Designing a minibinder for a Bro-N domain protein

The target is a Bro-N domain-containing protein from Haematospirillum jordaniae, and the binder has 67 residues. All structures and binding outcomes here are computed, not measured.

Target sequence: MSKTLTGMNFSETIERVAKTEPAELTLVTNTSMNDGEIEKLIAAFEAAARKDGGGKEFWFARDLQKLLGYDRWENFLSSISRAKIACENSGQRVDDHFRDVTKMVELGSGAVREIEDMKLGRYACYLITQNSDARKKPVAFGQSYQAAWSHFNI

Starting binder: QRRRELEERLRELAQALLGLSIQEAMAKEQQRALGIPISPEMEREFRIIRRAMVVHYQELEEEMRRQ

Structure prediction before any mutation:
Amino acid sequence: MSKTLTGMNFSETIERVAKTEPAELTLVTNTSMNDGEIEKLIAAFEAAARKDGGGKEFWFARDLQKLLGYDRWENFLSSISRAKIACENSGQRVDDHFRDVTKMVELGSGAVREIEDMKLGRYACYLITQNSDARKKPVAFGQSYQAAWSHFNI
Amino acid sequence: QRRRELEERLRELAQALLGLSIQEAMAKEQQRALGIPISPEMEREFRIIRRAMVVHYQELEEEMRRQ
């Protein structure tokens, strides 16, 4: 067994968790392992969902920007652009998951201004969370997660 | 410096955990729509990955509190 003195080793953590994880949970087994902050983030994401005129779920990109902690809209737009490329590479139509819109917002003076926004489907939100912004250093955990995750994408 | 690095890593991990939640929901809906039973192996693998990610998130939170 090896353990670094200063770093986290996701592969080692996966191995330890896998040793004790049951193949199947019973109905009354407590299965929650989420941190309270993560649970809040997930709940806030689901609460931000809206419905269009046909009953289809969407999220406003401005709302998702705030949830994900992007300070600058331009940085978030870069993440969205990468997600659109991933969408096309997966064989999905960008227009099915990403739609540009314009909002009217009221200024303090009472005047209104147009700002850009976007309606995002659930798959678009997923692709955005897979963001590999080159300015963010991926932790070893992220790389291991992507490798393990490919098993589920069939 | 160190605090900023920890905050960035926490945000990245939180984003990954959110993505995991979304992917699990989509995978389950796809299996249901195709009439394929939800696999206990698939559910176990999601739980393992999620638990490992939460462990690391909690370790980063603890380190943040020491700063």
């Amino acid at each position: 067994m090896s353990k670094t003195l200063t770093g986290m080793n996701f592969s080692e953590t996966i191995e330890r968790v896998a040793k004790t994880e049951p193949a199947e949970l019973t109905l009354v087994t407590n299965t929650s392992m989420n941190d309270g902050e993560i649970e809040k983030l997930i709940a806030a994401f689901e609460a931000a969902a809206r419905k269009d005129g046909g009953g289809k779920e969407f999220w406003f990109a401005r709302d998702l920007q705030k949830l994900l902690g992007y300070d600058r809209w331009e940085n978030f737009l870069s993440s969205i652009s990468r997600a659109k490329i991933a969408c096309e590479n997966s064989g999905q139509r960008v227009d099915d998951h990403f739609r540009d819109v314009t909002k009217m917002v009221e200024l303090g003076s009472g005047a209104v201004r147009e700002i850009e926004d976007m309606k995002l489907g659930r798959y678009a939100c997923y692709l955005i969370t897979q963001n590999s912004d080159a300015r963010k250093k991926p932790v070893a955990f992220g790389q291991s997660y992507q490798a393990a995750w490919s098993h589920f994408n069939i | 410096q160190r605090r900023r690095e920890l905050e960035e890593r926490l945000r990245e991990l939180a984003q990954a955990l959110l993505g995991l939640s979304i992917q699990e929901a989509m995978a389950k809906e796809q299996q249901r729509a195709l009439g394929i039973p939800i696999s206990p192996e698939m559910e176990r693998e999601f739980r393992i990955i999620r638990r490992a990610m939460v462990v690391h998130y909690q370790e980063l939170e603890e380190e943040m509190r020491r700063q």

The binder meets the target with two helices. In the first, Leu18, Ile22 and Met26 cover a largely hydrophobic surface around target Ile42, Phe45 and Tyr126. In the second, Ile48, Ala52 and His56 follow the target helix running from Phe10 to Ala18, while several arginines reach target Glu21. Each new design mutates the best binder so far, the incumbent, and is compared with it.

Problem: Ser21, in the first helix, rests against target Ile42, while Gln58, in the second, grazes target Asp35. Are Ser21His and Gln58His expected to increase affinity?

Solution: Yes, an increase is expected, and both mutations enter the incumbent. His21 keeps the Ile42 contact and adds a hydrogen bond to target Glu46, while His58 settles against Asp35. Histidine's longer reach than serine plausibly helps, though either mutation could be responsible.

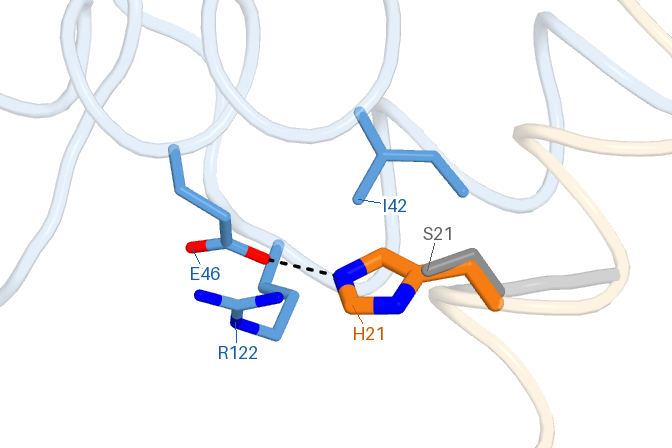
Ser21His, with the old side chain gray, the new one orange, and target Ile42, Glu46 and Arg122 blue. These views use one predicted model apiece and draw its polar contacts as dashes; a bond that most other predictions lack is treated as absent in the text.

Problem: Ala16, in the first helix, has no lasting target contact. Is predicted binding better after Ala16Phe, or not?

Solution: It is worse. Phe16 lies against target Gln130 and hydrogen-bonds to it through its backbone, but the binder shifts and its second helix loses contacts. Accommodating the bulky ring seems to disturb the fit elsewhere.

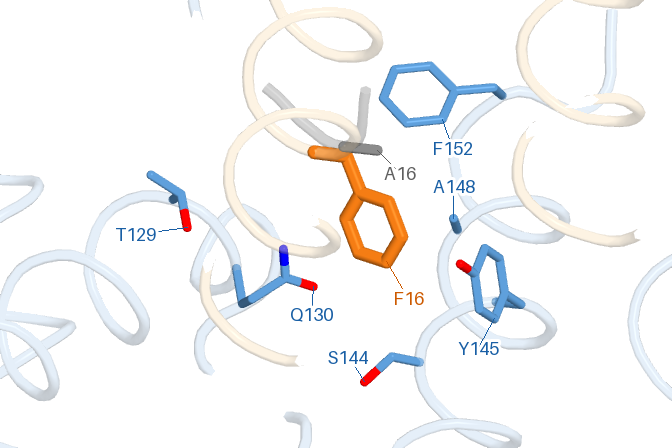
Ala16Phe near target Thr129, Gln130 and Tyr145.

Problem: Gly19, in the first helix, just brushes target Tyr126 and Thr129. Does modelled binding rise after Gly19Gln?

Solution: No, it falls sharply. Gln19 contacts both residues and target Gln130, but binder Leu18 loses touch with Thr129. Glycine, having no side chain, probably lets the helix approach closely here.

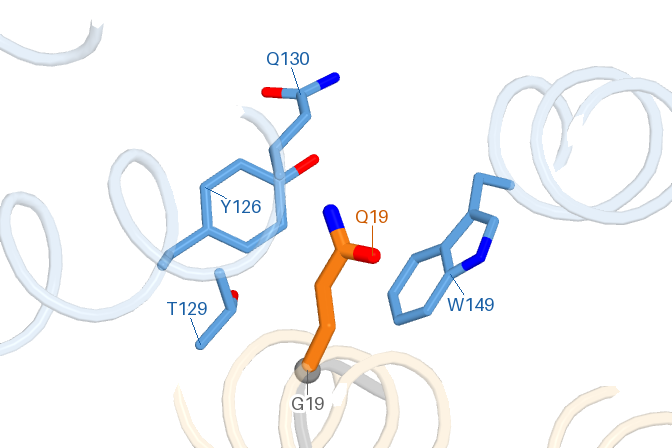
Gly19Gln with target Tyr126, Thr129 and Gln130.

Problem: Gln23, in the first helix, leans on target Tyr126 and Trp149, while Arg50, in the second, has no consistent partner. Are Gln23Phe and Arg50Leu together neutral for binding?

Solution: No, they are predicted to be highly detrimental. Phe23 keeps both neighbors and adds target Gln146, Leu50 remains unengaged, and the binder moves. The rigid ring may force that adjustment, but the lost arginine could also matter.

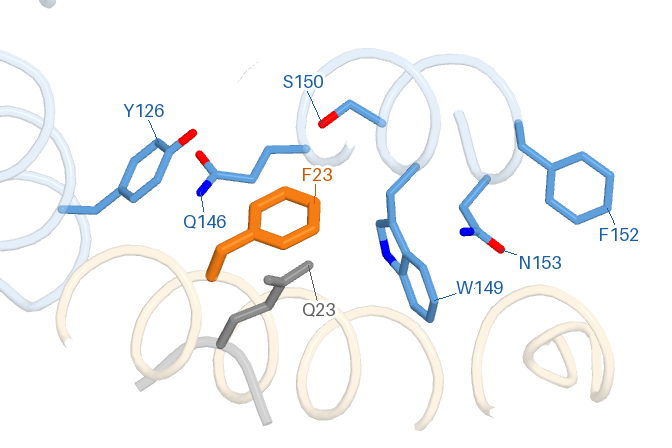
Gln23Phe beside target Tyr126, Gln146 and Trp149.

Problem: In the first helix, Glu8 forms a salt bridge with target Lys136, and Leu18 nestles among target Leu41, Ile42, Phe45 and Thr129. Do Glu8Asp and Leu18Arg reduce the binder's hold?

Solution: Yes, the predicted hold is greatly reduced, and no reliable bound structure emerges. Burying a charge among hydrophobic residues is the likely cost, although the shorter aspartate might also strain the salt bridge.

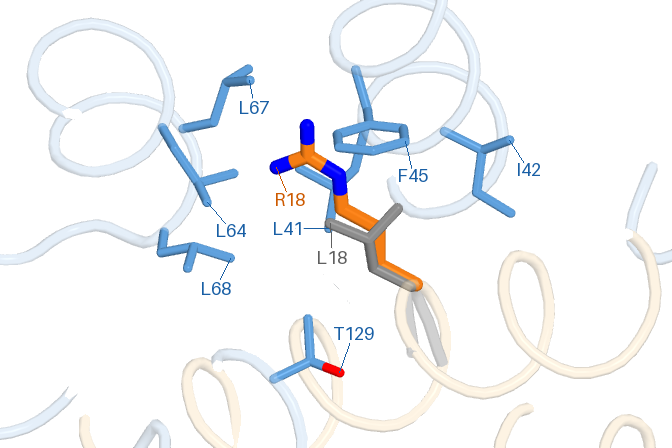
Leu18Arg, overlaid on the earlier design's pose, with target Leu41, Ile42 and Phe45.

Problem: Also in the first helix, Arg11 skims target Leu68, and Ile22 sits against target Phe45, Arg122, Cys125 and Tyr126. Are Arg11Glu and Ile22Val expected to increase affinity?

Solution: No, a large decrease is expected, and the binder's placement becomes uncertain. Valine may underfill the space isoleucine occupies, or the charge reversal may be unfavorable. This pair cannot separate the two.

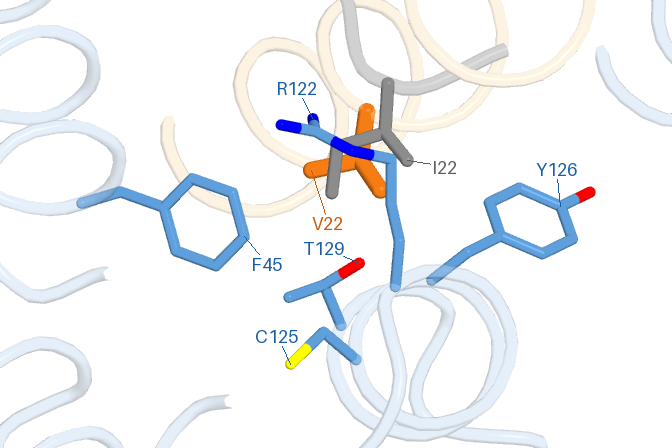
Ile22Val among target Phe45, Arg122, Cys125 and Tyr126.

Problem: In the second helix, Ile48 touches target Ile14, Val17, Ala18 and Glu21, while Glu63 hardly reaches target Thr6. Is computed binding better after Ile48Leu and Glu63Phe?

Solution: No, it is worse. Phe63 rests on Thr6, but Leu48 keeps only Val17 and Ala18, and the binder shifts, breaking its Arg44 hydrogen bonds. Leucine's different branching may fit less well, though its effect is not isolated.

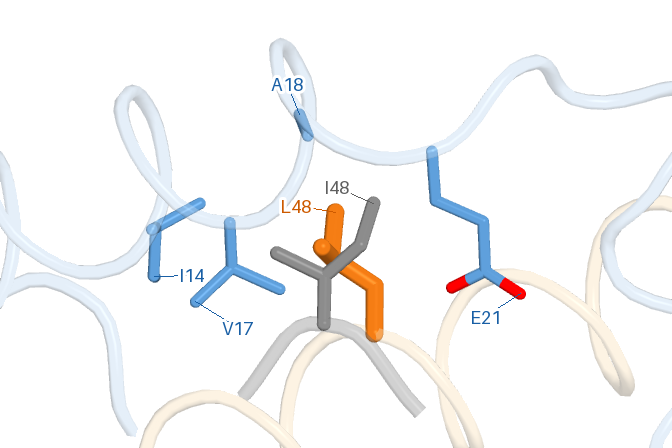
Ile48Leu with target Ile14, Val17, Ala18 and Glu21.

Problem: In the first helix, Gln15 lies against target Leu68, and Gly19 sits close to target Tyr126 and Thr129. Does predicted binding rise after Gln15Leu and Gly19Ile?

Solution: No, it falls steeply, leaving no trustworthy pose. Crowding at position 19 would agree with the Gly19Gln result, though Leu15 may contribute.

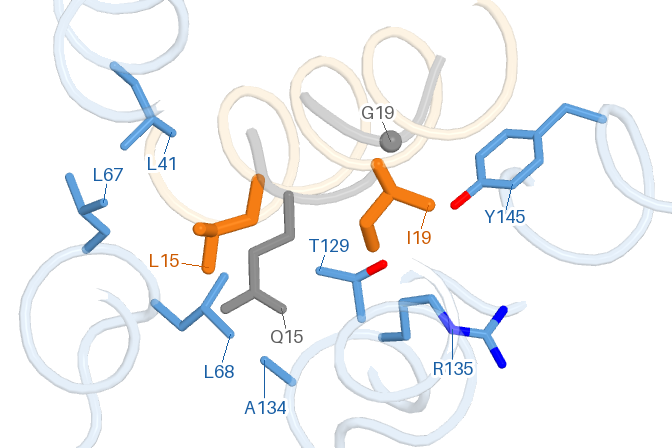
Gln15Leu and Gly19Ile near target Leu68 and Thr129.

Problem: Leu18 occupies the patch around target Ile42 and Phe45, while Ile49, in the second helix, touches target Ile14 and Phe152. Are Leu18Val and Ile49Met neutral as a pair?

Solution: No, modelled binding suffers badly. Val18 loses Ile42, and Met49 trades Phe152 for target Phe10. The binder shifts, and its His56 loses a hydrogen bond to target Thr13. Valine may be too short for the patch, but methionine could share the blame.

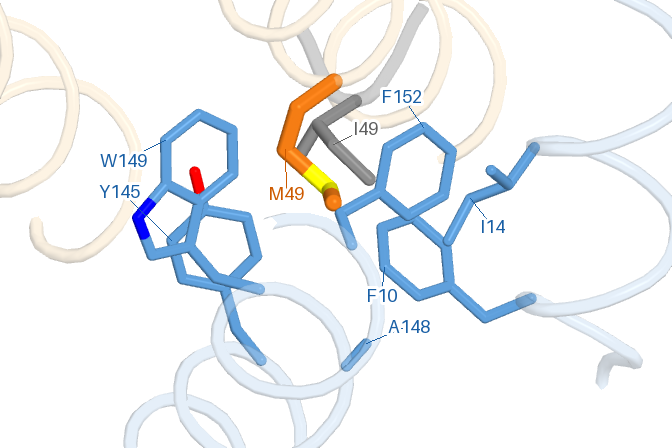
Ile49Met beside target Phe10, Ile14 and Phe152.

Problem: Early in the first helix, Arg9 and Glu12 make only glancing contact with target Leu5 and Lys136, respectively. Do Arg9Glu and Glu12Ala loosen the binder's hold?

Solution: No, the predicted hold is about the same, so the incumbent stays. Both new residues touch target Pro138, and Glu9 also meets Leu5, while some second-helix contacts lapse. These peripheral positions appear tolerant.

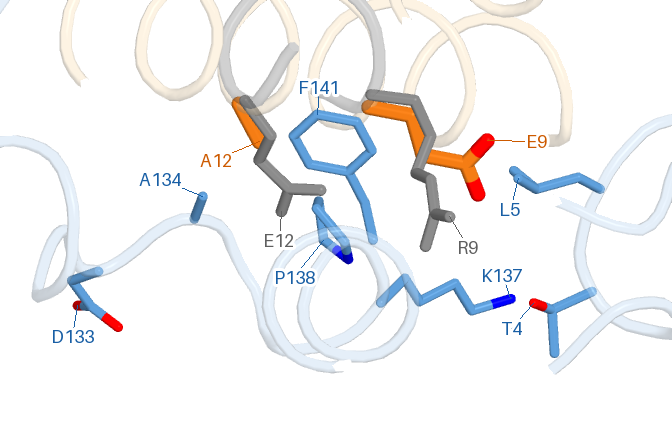
Arg9Glu and Glu12Ala near target Leu5 and Pro138.

Problem: Further along that helix, Leu20 touches target Trp149, and Met26 spans target Arg122, Tyr123 and Tyr126. Are Leu20Glu and Met26Ile expected to increase affinity?

Solution: No, a large decrease is expected. Glu20 leaves Trp149 and only grazes target Tyr145, Ile26 loses Tyr126, and the binder moves. Poorer hydrophobic packing against aromatic rings, at either position, is a plausible cause.

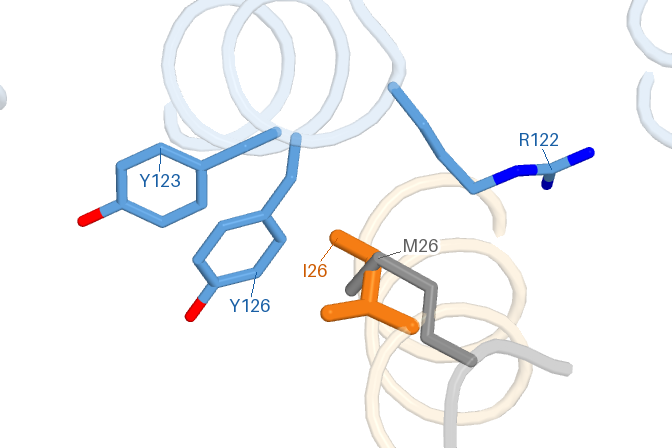
Met26Ile with target Arg122, Tyr123 and Tyr126.

Problem: Arg47, in the second helix, forms a salt bridge with target Glu21, touches target Leu25 and hydrogen-bonds to the backbone of target Pro22. Is predicted binding better after Arg47Gln, or not?

Solution: It is essentially unchanged, and the mutation is not kept. Gln47 retains Leu25 and hydrogen-bonds to target Thr26. The lost salt bridge may be worth little, since water competes for exposed charges.

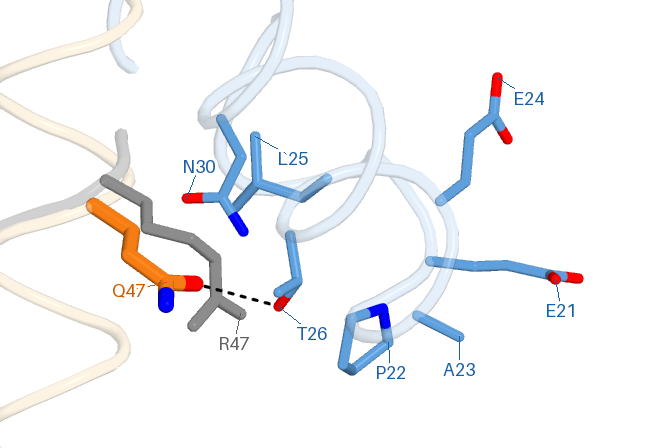
Arg47Gln near target Glu21, Leu25 and Thr26.

Problem: Val54, in the second helix, only brushes target Asp35. Does computed binding rise after Val54Leu?

Solution: Yes, it rises, and this design becomes the incumbent. Leu54 reaches target Ile38, which binder Leu17 and Tyr57 also touch. The longer side chain probably extends a hydrophobic cluster joining both helices to the target.

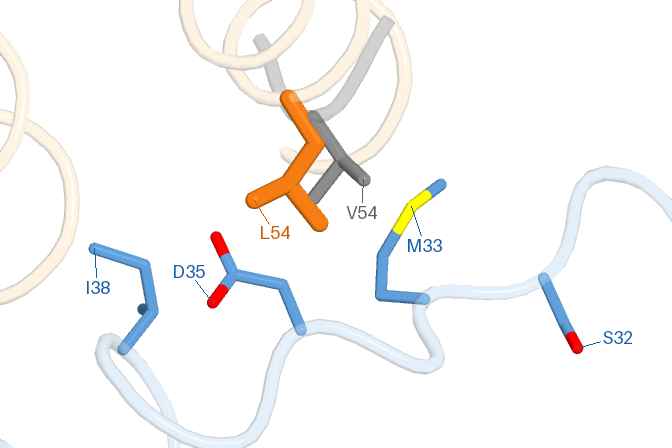
Val54Leu beside target Met33, Asp35 and Ile38.

Problem: Arg44, in the second helix, hydrogen-bonds to the target backbone at Ala18 and Glu21 and rests on target Ala23. Is Arg44Leu neutral for binding?

Solution: Yes, it is predicted to be about neutral, and the incumbent stands. Leu44 merely skims target Leu25, and binder Arg47 loses its salt bridge too. This polar network apparently adds little net stability.

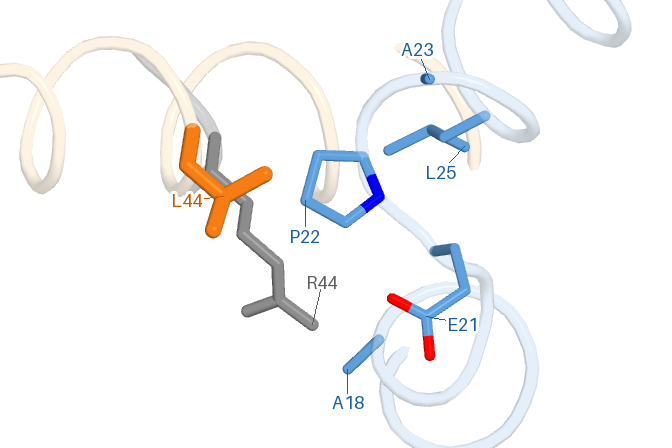
Arg44Leu with target Ala18, Glu21, Ala23 and Leu25.

Problem: With Leu54 in place, binder Arg47 still pairs with target Glu21 and touches target Leu25. Does Arg47Gln reduce the hold in this setting?

Solution: No, the modelled hold is about the same, and the incumbent remains. This time Gln47 has no stable target contact, which suggests that the position needs none, although new contacts elsewhere may compensate.

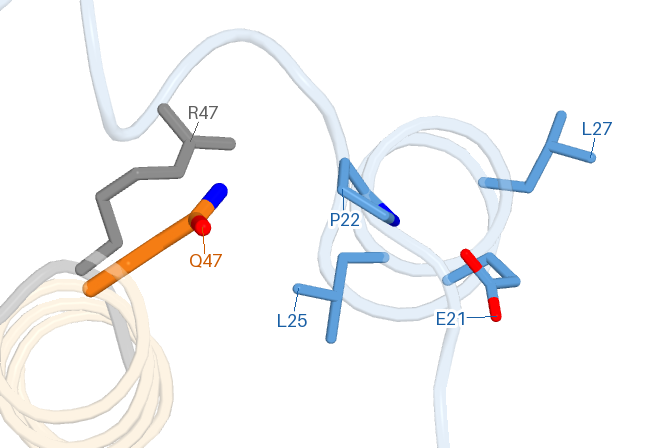
Arg47Gln beside target Glu21, Pro22 and Leu25.

Problem: Back in the first helix, Leu18 sits against target Ile42, Phe45 and Thr129. Is Leu18Gln expected to increase affinity?

Solution: No, a large decrease is expected, and the binder can no longer be placed reliably. This lone mutation isolates position 18. Glutamine is close to leucine in size, so the likely penalty is burying a polar amide against a hydrophobic surface.

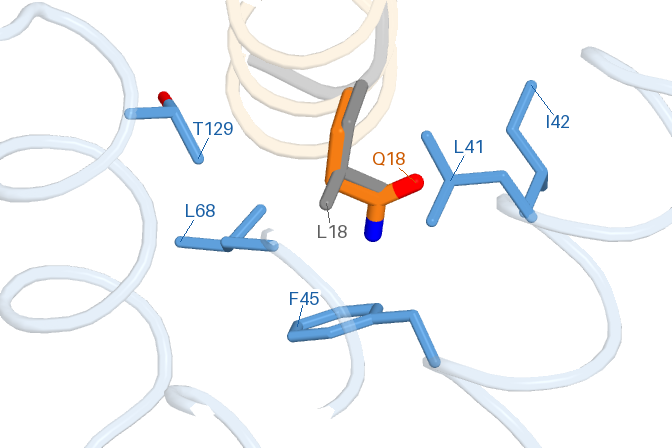
Leu18Gln, overlaid on the earlier design's pose, with target Ile42, Phe45 and Thr129.

Problem: Ile48, in the second helix, contacts target Ile14, Val17, Ala18 and Glu21. Is predicted binding better after Ile48Val?

Solution: No, it is about the same, so isoleucine stays. Val48 gives up only Ile14. Valine branches next to the backbone as isoleucine does, which may preserve a fit that leucine alters.

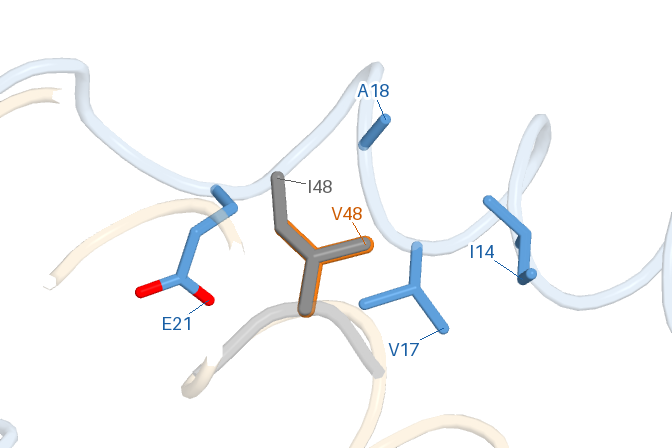
Ile48Val among target Ile14, Val17, Ala18 and Glu21.

The best design overall carries Ser21His, Val54Leu and Gln58His. Its interface is confidently modelled, and it is predicted to bind far better than the starting design.

Final binder: QRRRELEERLRELAQALLGLHIQEAMAKEQQRALGIPISPEMEREFRIIRRAMLVHYHELEEEMRRQ

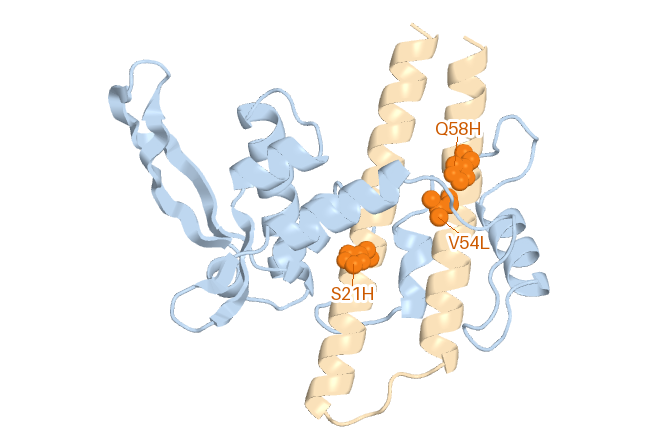
The final complex, with the target pale blue, the binder pale orange, and the Ser21His, Val54Leu and Gln58His side chains as orange spheres.

The predictions favor a closely fitted, hydrophobic face on the binder's first helix. The clearest preferences are leucine at position 18, against target Ile42 and Phe45, and glycine at 19, with alanine also preferred to phenylalanine at 16. Binder Leu20, Ile22, Gln23 and Met26 meet the target's aromatic residues and look worth keeping, though that evidence comes only from paired mutations.

On the second helix, they favor isoleucine or valine at 48 and a leucine at 54 that reaches target Ile38. Histidines at 21 and 58, facing target Glu46 and Asp35, are favored as a pair, while either Arg44 or Arg47 can be replaced at little predicted cost. The things to avoid are polar or charged side chains at 18, bulk at 16 or 19, and new contacts that come at the expense of the existing fit.